Mutating a minibinder against a Fluviicola DUF4625 protein

The target is a DUF4625 domain-containing protein from Fluviicola.

Target sequence: MRTFFITTILVSSLSFTACKKEKKTEEESEHEHTTALITITSPNENDTIQGDFVVTGSITGTDNLHGYQITVTNTLNDSIVYQNEVHDHLADFTINQAVAQPYTTFTPLKLEVVVALDHDGNKENKVVHFVVH

Starting binder sequence: QQQFQLSDEEFQQLQQLLQQMEERRRRRQQQQQQGQRREDREFDQFYFDIKNRFDYLEEQRRRQQ

Computed backbone of the complex, before any changes:
Amino acid sequence: MRTFFITTILVSSLSFTACKKEKKTEEESEHEHTTALITITSPNENDTIQGDFVVTGSITGTDNLHGYQITVTNTLNDSIVYQNEVHDHLADFTINQAVAQPYTTFTPLKLEVVVALDHDGNKENKVVHFVVH
Amino acid sequence: QQQFQLSDEEFQQLQQLLQQMEERRRRRQQQQQQGQRREDREFDQFYFDIKNRFDYLEEQRRRQQ
């Protein structure tokens, strides 16, 4: 006799404690949220680059942003070639990041920039695919 | 009109790159998760962009010979 099943009670809505979720007005939060424009001027989509390279671009927010992360990945094996984080609360960032890469053969890379828009986990990203050798 | 000029060695390396990317696509398809992930769609688009460029370069080289 085996009894390791639990009745799924997703209707615990009987949790008449619903009152504790009524502190925010839905209407106000839907009209004001931070967005960002991520512009990458180099590398460009489908570029072929010999040697090391520099990631250049900018991030412009509608309000203060909460930092960003740059990651460069080898798309054949998912290894990380470069990763860096910037932890600042600014509306604008300039990206000018030198990246060393070890490849002497044509190797497909992915650049991803992820911007933290706020403290609530909202993010925006930009992806560029390119080749190095 | 393409200004991307490759040596014979570089051309062979580009071909090897395409073979490696194609192998990765094949292995993914055997794992029952094909077409579900955004990253897989992005990889496939990237592969085809490189392949189209390679096919163009291959044709140009053939016309020179």
């Amino acid at each position: 006799m085996r009894t390791f099943f639990i009745t799924t009670i997703l209707v615990s809505s009987l949790s008449f404690t619903a009152c504790k979720k009524e502190k925010k007005t839905e209407e106000e939060s839907e009209h004001e949220h931070t967005t960002a424009l991520i512009t990458i001027t180099s590398p460009n989509e489908n570029d072929t680059i010999q040697g090391d390279f520099v990631v250049t671009g900018s991030i412009t927010g509608t309000d203060n942003l909460h930092g960003y992360q740059i990651t460069v990945t080898n798309t054949l094996n998912d290894s990380i070639v470069y990763q860096n984080e910037v932890h600042d609360h600014l509306a604008d960032f300039t990206i000018n990041q030198a990246v060393a890469q070890p490849y002497t053969t044509f190797t497909p890379l992915k650049l991803e920039v992820v911007v933290a828009l706020d403290h609530d986990g909202n993010k925006e990203n930009k992806v560029v695919h390119f080749v190095v050798h | 009109q393409q200004q991307f000029q490759l040596s014979d060695e570089e051309f062979q390396q580009l071909q090897q790159l395409l073979q490696q990317m194609e192998e990765r696509r094949r292995r993914r398809q055997q794992q029952q998760q094909q077409g579900q992930r955004r990253e897989d769609r992005e990889f496939d688009q990237f592969y085809f962009d490189i392949k189209n460029r390679f096919d163009y370069l291959e044709e140009q080289r053939r016309r020179q010979q």

All the structures and effects described here come from computation, and none has been measured by experiment.

1. We begin with F4L, in the binder's N-terminal loop, where Phe4 makes no lasting contact with the target. The mutation leaves the design an about equally good binder in the prediction. Leu4 finds no steady partner either, so the size of this side chain seems to matter little. We keep the starting design as the parent sequence.

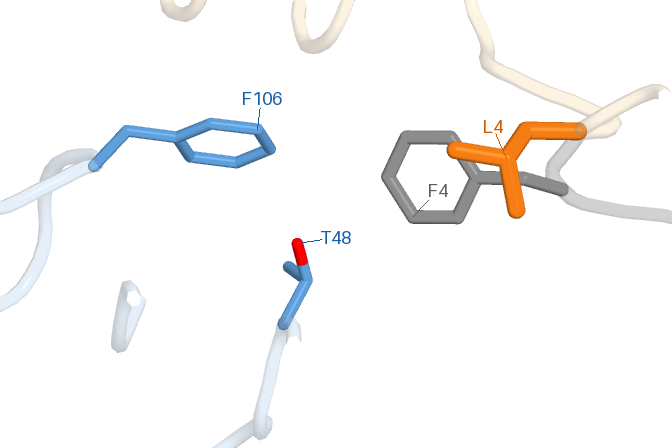
F4L near the target's Thr48 and Phe106, with the old side chain gray, the new one orange and target residues blue. In every panel, a dashed line is a polar contact in that particular model; only those that persist from model to model count as bonds in the text.

2. Next come M21I, F46H, I50M and R53D. In the binder's first helix, Met21 rests on the target's Pro108. In the second, Phe46 covers the target's Pro108, His129, Phe130 and Val131, Ile50 grazes Val131, and Arg53 hydrogen-bonds to the backbone of Asn46. With these mutations in place, the target is predicted to be engaged far worse than by the parent sequence. The variant cannot be placed reliably, and with four changes we cannot single out a cause.

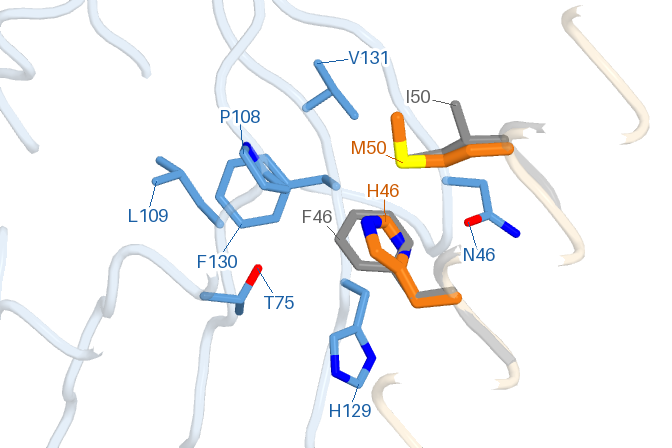
F46H and I50M laid onto the parent's pose, beside the target's Pro108, His129, Phe130 and Val131.

3. This variant combines F4T, E10Q, L17Y and F46S. The binder's Phe4 has no steady partner, Glu10 leans on the target's Phe106, Leu17 touches Phe106, Pro108 and Val131, and Phe46 covers Pro108 and the strand from His129 to Val131. Against the target, the set makes for a far worse predicted binder, with no dependable binding geometry. Tyrosine may crowd one hydrophobic contact while serine empties the other.

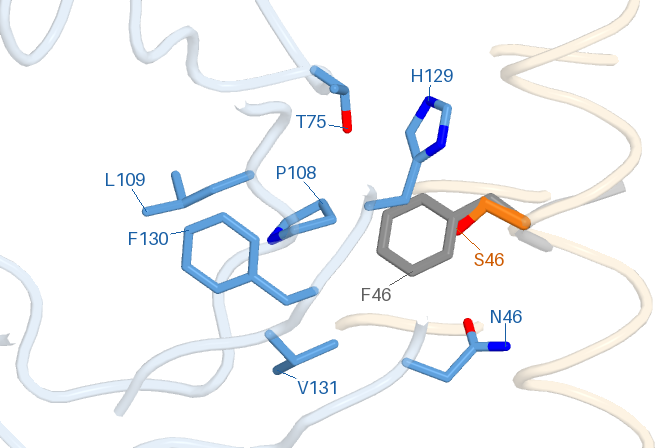
F46S laid onto the parent's pose, with the target's Pro108, His129, Phe130 and Val131.

4. Now take R53I, in the second helix, where the binder's arginine hydrogen-bonds to the backbone of the target's Asn46. The mutation leaves the design a stronger binder in the model. Yet the hydrogen bond is gone, and Ile53 makes no steady contact in its place. The contacts do not explain the gain, though they suggest that this bond is dispensable. R53I joins the parent sequence.

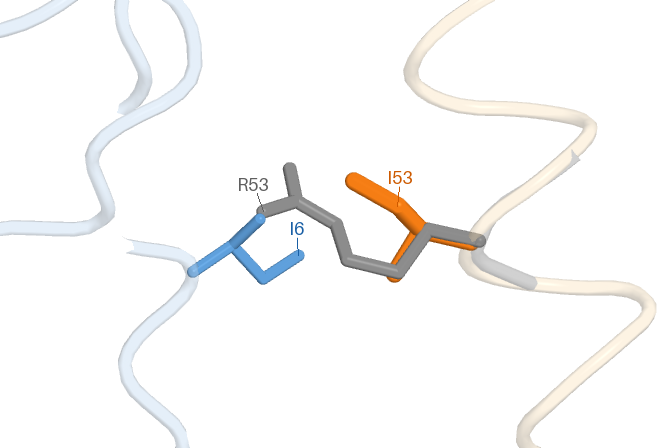
R53I, with the old binder laid onto the new pose and the target's Ile6 drawn.

5. Here we have Q2R, L6M, E42K and F43L. The binder's Gln2 and Leu6 are loop residues without steady contacts, while in the second helix Glu42 lies against the target's His129 and Phe43 against Thr75. With all four in place, the modelled engagement is far worse than the parent's, and the binder's position becomes uncertain. The charge reversal and the lost aromatic ring are the likelier causes, since both lie at the interface.

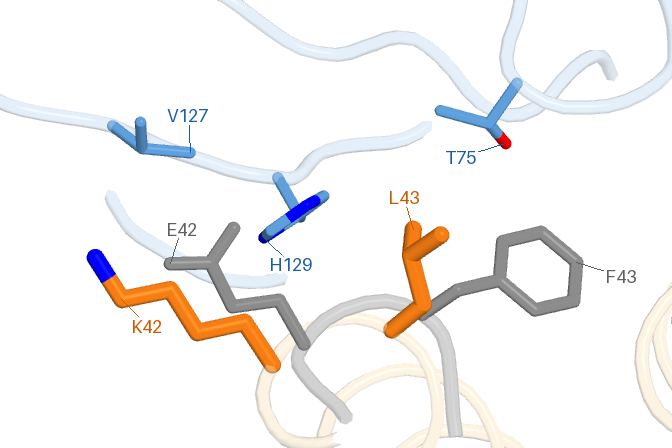
F43L and E42K, with the target's Thr75, Val127 and His129.

6. We turn to Q2L, S7H, E10W and I53T. The binder's Gln2, Ser7 and Ile53 have no steady partners, and in this parent Glu10 only brushes the target's Arg2 and Phe106. Together the mutations make for a worse predicted binder. Trp10 does settle against Phe106, while the other three new residues hold no lasting contact. An added aromatic contact is thus no guarantee of improvement, and the contacts leave this loss unexplained.

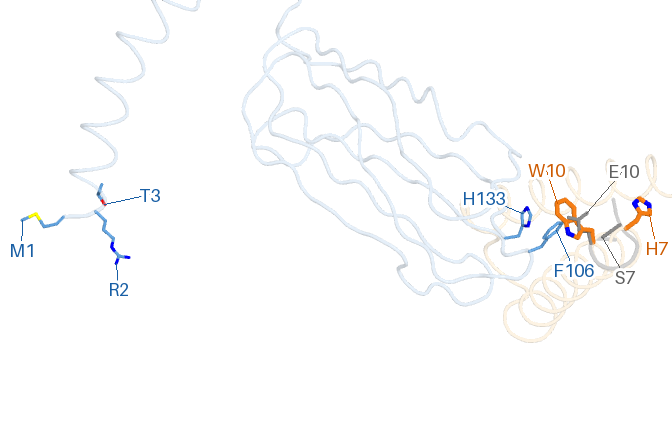
E10W and S7H, with the target's Arg2, Phe106 and His133.

7. The next variant carries Q3E, Q20E, E42K and F46M. The binder's Gln3 grazes the target's Phe5, Gln20 in the first helix rests on Leu76, Glu42 meets His129, and Phe46 spans Pro108 and His129 to Val131. The mutations leave the design a far weaker binder by prediction, with no trustworthy placement. Three change a charge, and the fourth trades a flat ring for a flexible chain, so several explanations remain open.

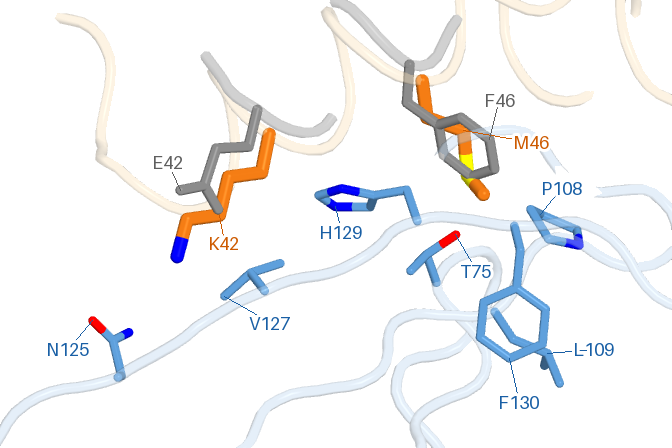
F46M and E42K, with the target's Pro108, Val127, His129 and Phe130.

8. Consider L6G, Q20I, R24K and F46M. The binder's Leu6 has no steady partner, Gln20 touches the target's Leu76, and Phe46 covers the patch around Pro108. Arg24, in the first helix, lies against the target's Thr75 and Leu76, hydrogen-bonds to the Thr75 backbone and forms a salt bridge with Asp78. With these changes, the target is expected to be engaged far worse, and the model settles on no clear arrangement. Lysine keeps the charge but may not bridge several partners as arginine's guanidinium group does, and methionine may fit less well than a ring.

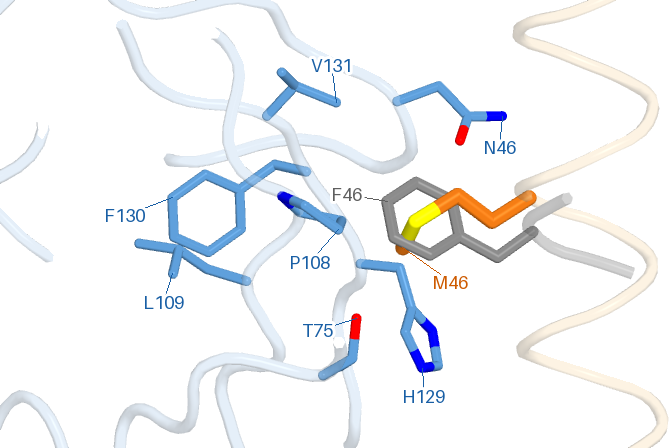
F46M, with the target's Pro108, His129, Phe130 and Val131.

9. Then come Q3I, S7A, L17V and R24P. The binder's Gln3 skims the target's Phe5 and Ser7 has no steady contact. Leu17 sits against the target's Phe106, Pro108 and Val131, and Arg24 holds Thr75, Leu76 and Asp78. The combination makes for a far worse computed binder that cannot be positioned with confidence. Proline cannot form the salt bridge and tends to break helices, while valine has less reach than leucine. Either could contribute.

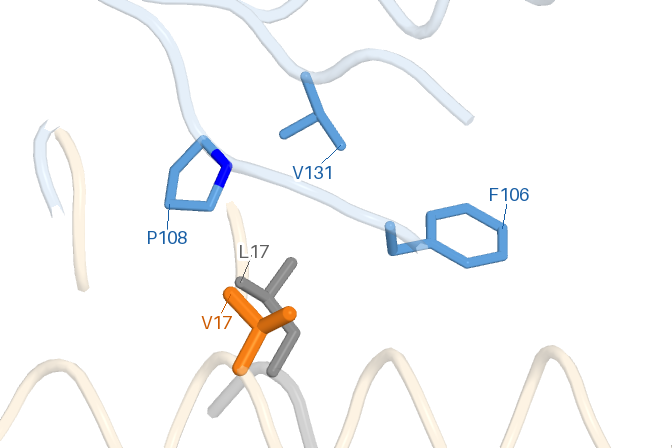
L17V, with the target's Phe106, Pro108 and Val131.

10. Now we try F46H alone, replacing the binder ring that covers the target's Pro108, His129, Phe130 and Val131. It leaves the design a stronger predicted binder. His46 keeps the first three contacts, while the binder's Ile50 now rests on Val131 and its Glu10 on Phe106. A smaller, more polar ring may suit the surface beside the target's His129 and let neighboring side chains settle. The loss in variant 2 therefore probably involves its other mutations or their combination. F46H enters the parent sequence.

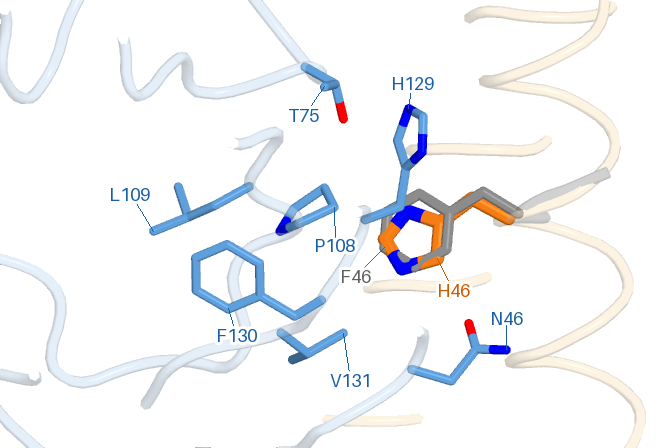
F46H, with the target's Pro108, His129, Phe130 and Val131.

11. L17E changes the first-helix leucine that touches the target's Phe106, Pro108 and Val131. With glutamate there, the target is predicted to be engaged far worse than by the parent sequence, and no reliable complex emerges. All three partners are nonpolar, so a carboxylate would probably give up its water and find no compensating charge.

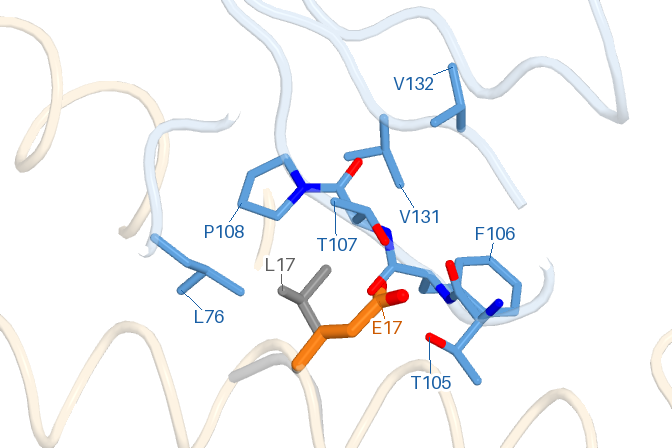
L17E laid onto the parent's pose, with the target's Phe106, Pro108 and Val131.

12. One turn along the same helix, Q20I replaces the glutamine resting on the target's Leu76. It makes for an essentially unchanged binder in the model. Ile20 keeps that contact, and the binder's Phe43 now reaches Leu76 too. This spot apparently accepts either a polar or a hydrophobic side chain, and the parent sequence keeps Gln20.

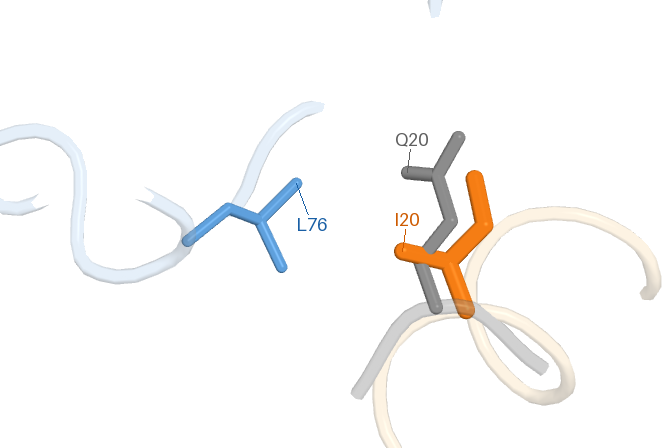
Q20I beside the target's Leu76.

13. This variant has E10A, Q13M, H46E and I50V. The binder's Glu10 and Gln13 both touch the target's Phe106, His46 lies on Pro108, His129 and Phe130, and Ile50 meets Val131. These mutations leave the design a far weaker binder in the prediction, with its placement unresolved. A carboxylate replacing the ring at binder position 46 is a plausible cause, but two other contacts are trimmed at the same time.

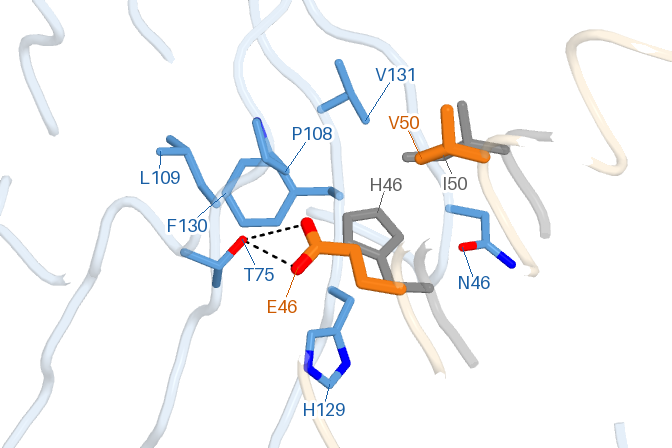
H46E and I50V, with the target's Pro108, His129, Phe130 and Val131.

14. Next are Q13E, L14Y, Q33G and D55Q. In the first helix, Gln13 and Leu14 both lie against the target's Phe106. The binder's Gln33, in the connecting loop, and Asp55, in the second helix, have no steady contacts. With the four in place, the target is predicted to be engaged better than by the parent sequence. Glu13 and Tyr14 both stay on Phe106, and Gly33 and Gln55 remain without partners. Tyrosine may pair well with the target's aromatic ring, but no mutation here is isolated, so none can take the credit. We carry all four forward.

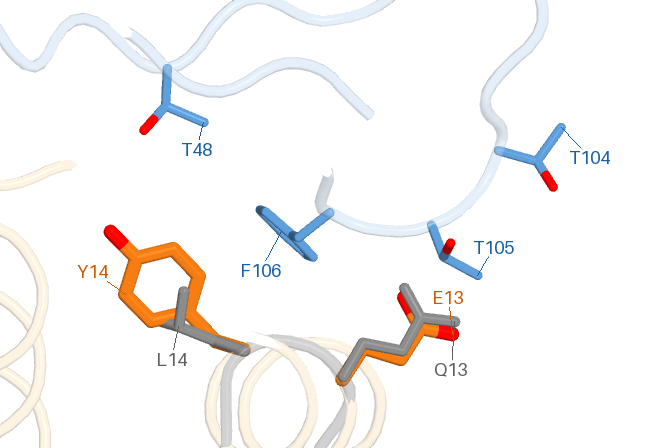
Q13E and L14Y, with the target's Thr104, Thr105 and Phe106.

15. L17T alters the binder leucine that now contacts the target's Phe106, Thr107, Pro108 and Val131. Against the target, it makes for a far worse modelled binder. Thr17 gains a hydrogen bond to the Phe106 backbone and still touches Phe106 and Pro108, but it loses Thr107 and Val131. The new bond seems a poor exchange for leucine's reach and nonpolar surface, in keeping with the glutamate result.

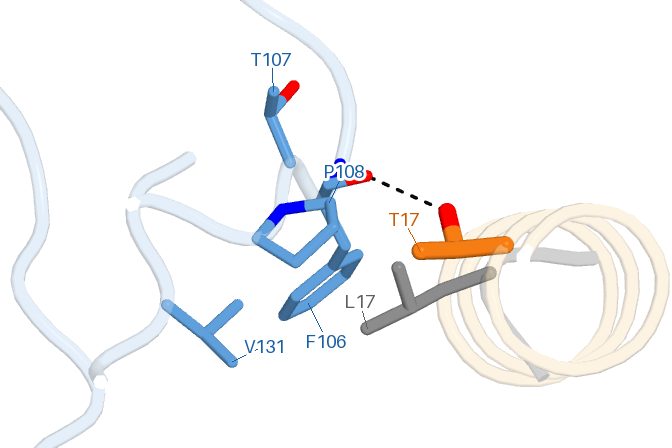
L17T, with the target's Phe106, Thr107, Pro108 and Val131.

16. E13W replaces a first-helix glutamate that lies against the target's Phe106. It leaves the design a weaker predicted binder. Trp13 keeps Phe106 and adds the target's Thr105, so lost contacts are not the explanation. Perhaps this position suits a slimmer, polar side chain better than a bulky ring.

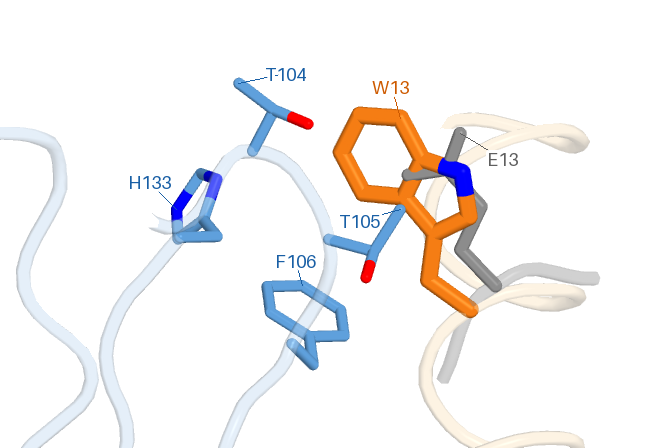
E13W, with the target's Thr104, Thr105, Phe106 and His133.

17. Now E42K comes on its own, reversing the charge of the binder residue that rests on the target's His129. With lysine in place, the computed engagement is far worse than the parent's. Lys42 only skims the target's Val127 and His129. This surface probably favors an acidic partner, although no salt bridge is modelled for Glu42. The same mutation may well contribute to the losses in variants 5 and 7.

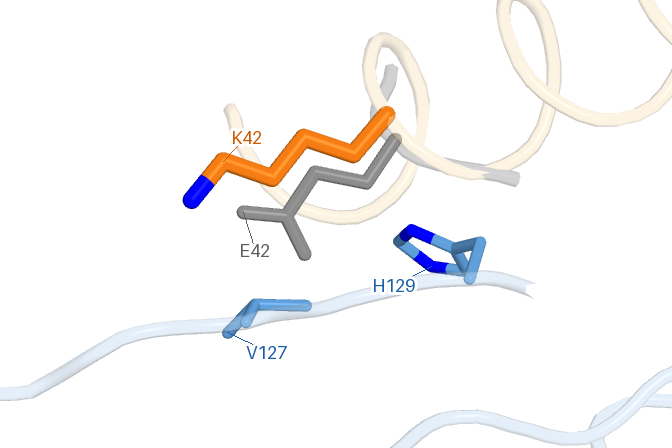
E42K, with the target's Val127 and His129.

18. Here L6N, E10Y, L17V and E42K come together. The binder's Leu6 brushes the target's Phe106, Glu10 rests on it, Leu17 spans Phe106 to Pro108 plus Val131, and Glu42 meets His129. The set makes for a far worse predicted binder, without a credible docking arrangement. E42K is costly by itself in this parent, so we cannot judge the other three separately.

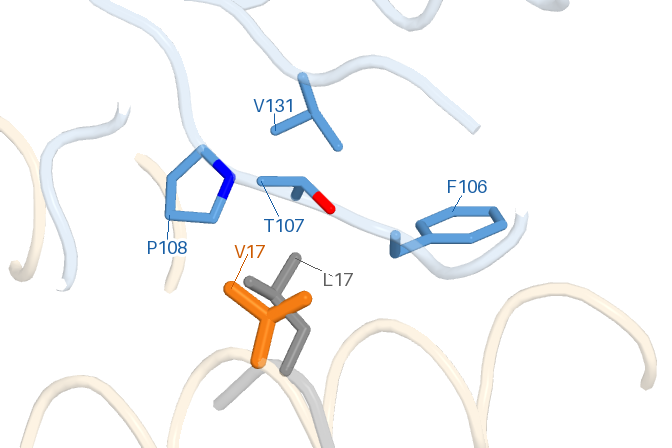
L17V, with the target's Phe106, Thr107, Pro108 and Val131.

19. We return to L17E, this time in the parent sequence carrying Glu13 and Tyr14, where Leu17 touches the target's Phe106, Thr107, Pro108 and Val131. The mutation leaves the design a far weaker binder in the model, again without a reliable placement. The changed neighbors apparently do not make this largely nonpolar patch hospitable to a charge.

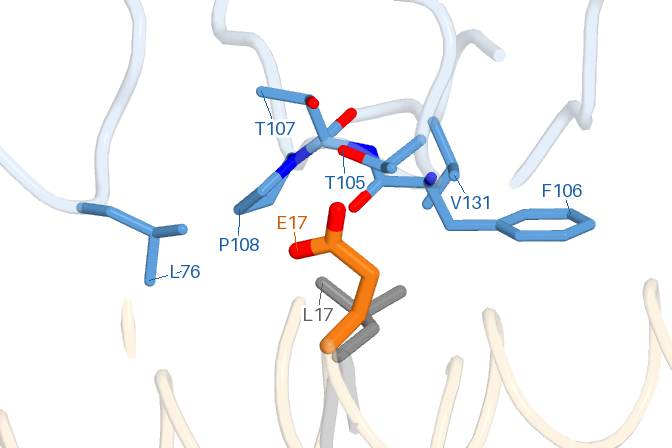
L17E laid onto the parent's pose, with the target's Phe106, Thr107, Pro108 and Val131.

The best design overall is variant 14, which carries Q13E, L14Y, Q33G, F46H, R53I and D55Q. It is predicted to bind far better than the starting design, and its interface is modelled with confidence.

Final binder sequence: QQQFQLSDEEFQEYQQLLQQMEERRRRRQQQQGQGQRREDREFDQHYFDIKNIFQYLEEQRRRQQ

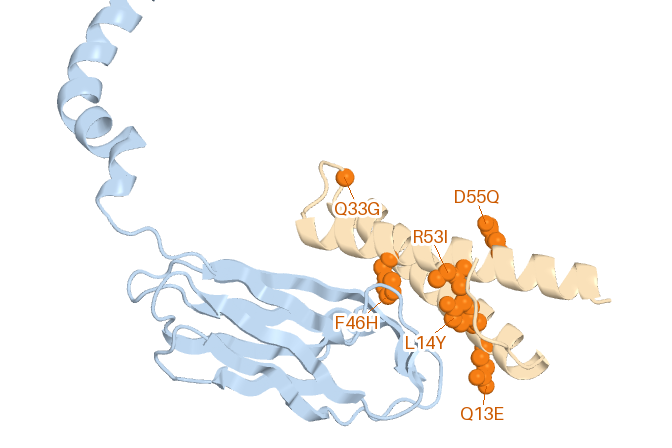
The final complex, with the target pale blue, the binder pale orange and the side chains that differ from the start as orange spheres.

So what does this target want? The predictions favor a binder that covers the target's Phe106, Pro108 and Val131 from two helices. The binder's Leu17 is central, supported by Met21 on Pro108 and Ile50 on Val131. Position 17 appears to need a nonpolar side chain with leucine's reach, since glutamate and threonine each cost a great deal. At binder position 46, histidine is favored over phenylalanine against the target's Pro108, His129 and Phe130. Variants without a ring there all fare badly, though each has other mutations. The binder's Glu42 is best kept beside His129.

Around this core, the binder's Glu10, Glu13 and Tyr14 surround the target's Phe106. Its Arg24 ties down Thr75, Leu76 and Asp78, and its Phe43 rests on Thr75, though neither is tested alone. The binder's Asp49 hydrogen-bonds to the target's Asn46, which Ile53, favored over arginine, also touches in the final model. Binder positions 4 and 20, finally against the target's Thr48 and Leu76, each tolerate the one substitution tried alone.

The predictions argue against a charged or short polar residue at binder position 17, lysine at 42 and tryptophan at 13. They also give no reason to trade close nonpolar contact for one more hydrogen bond.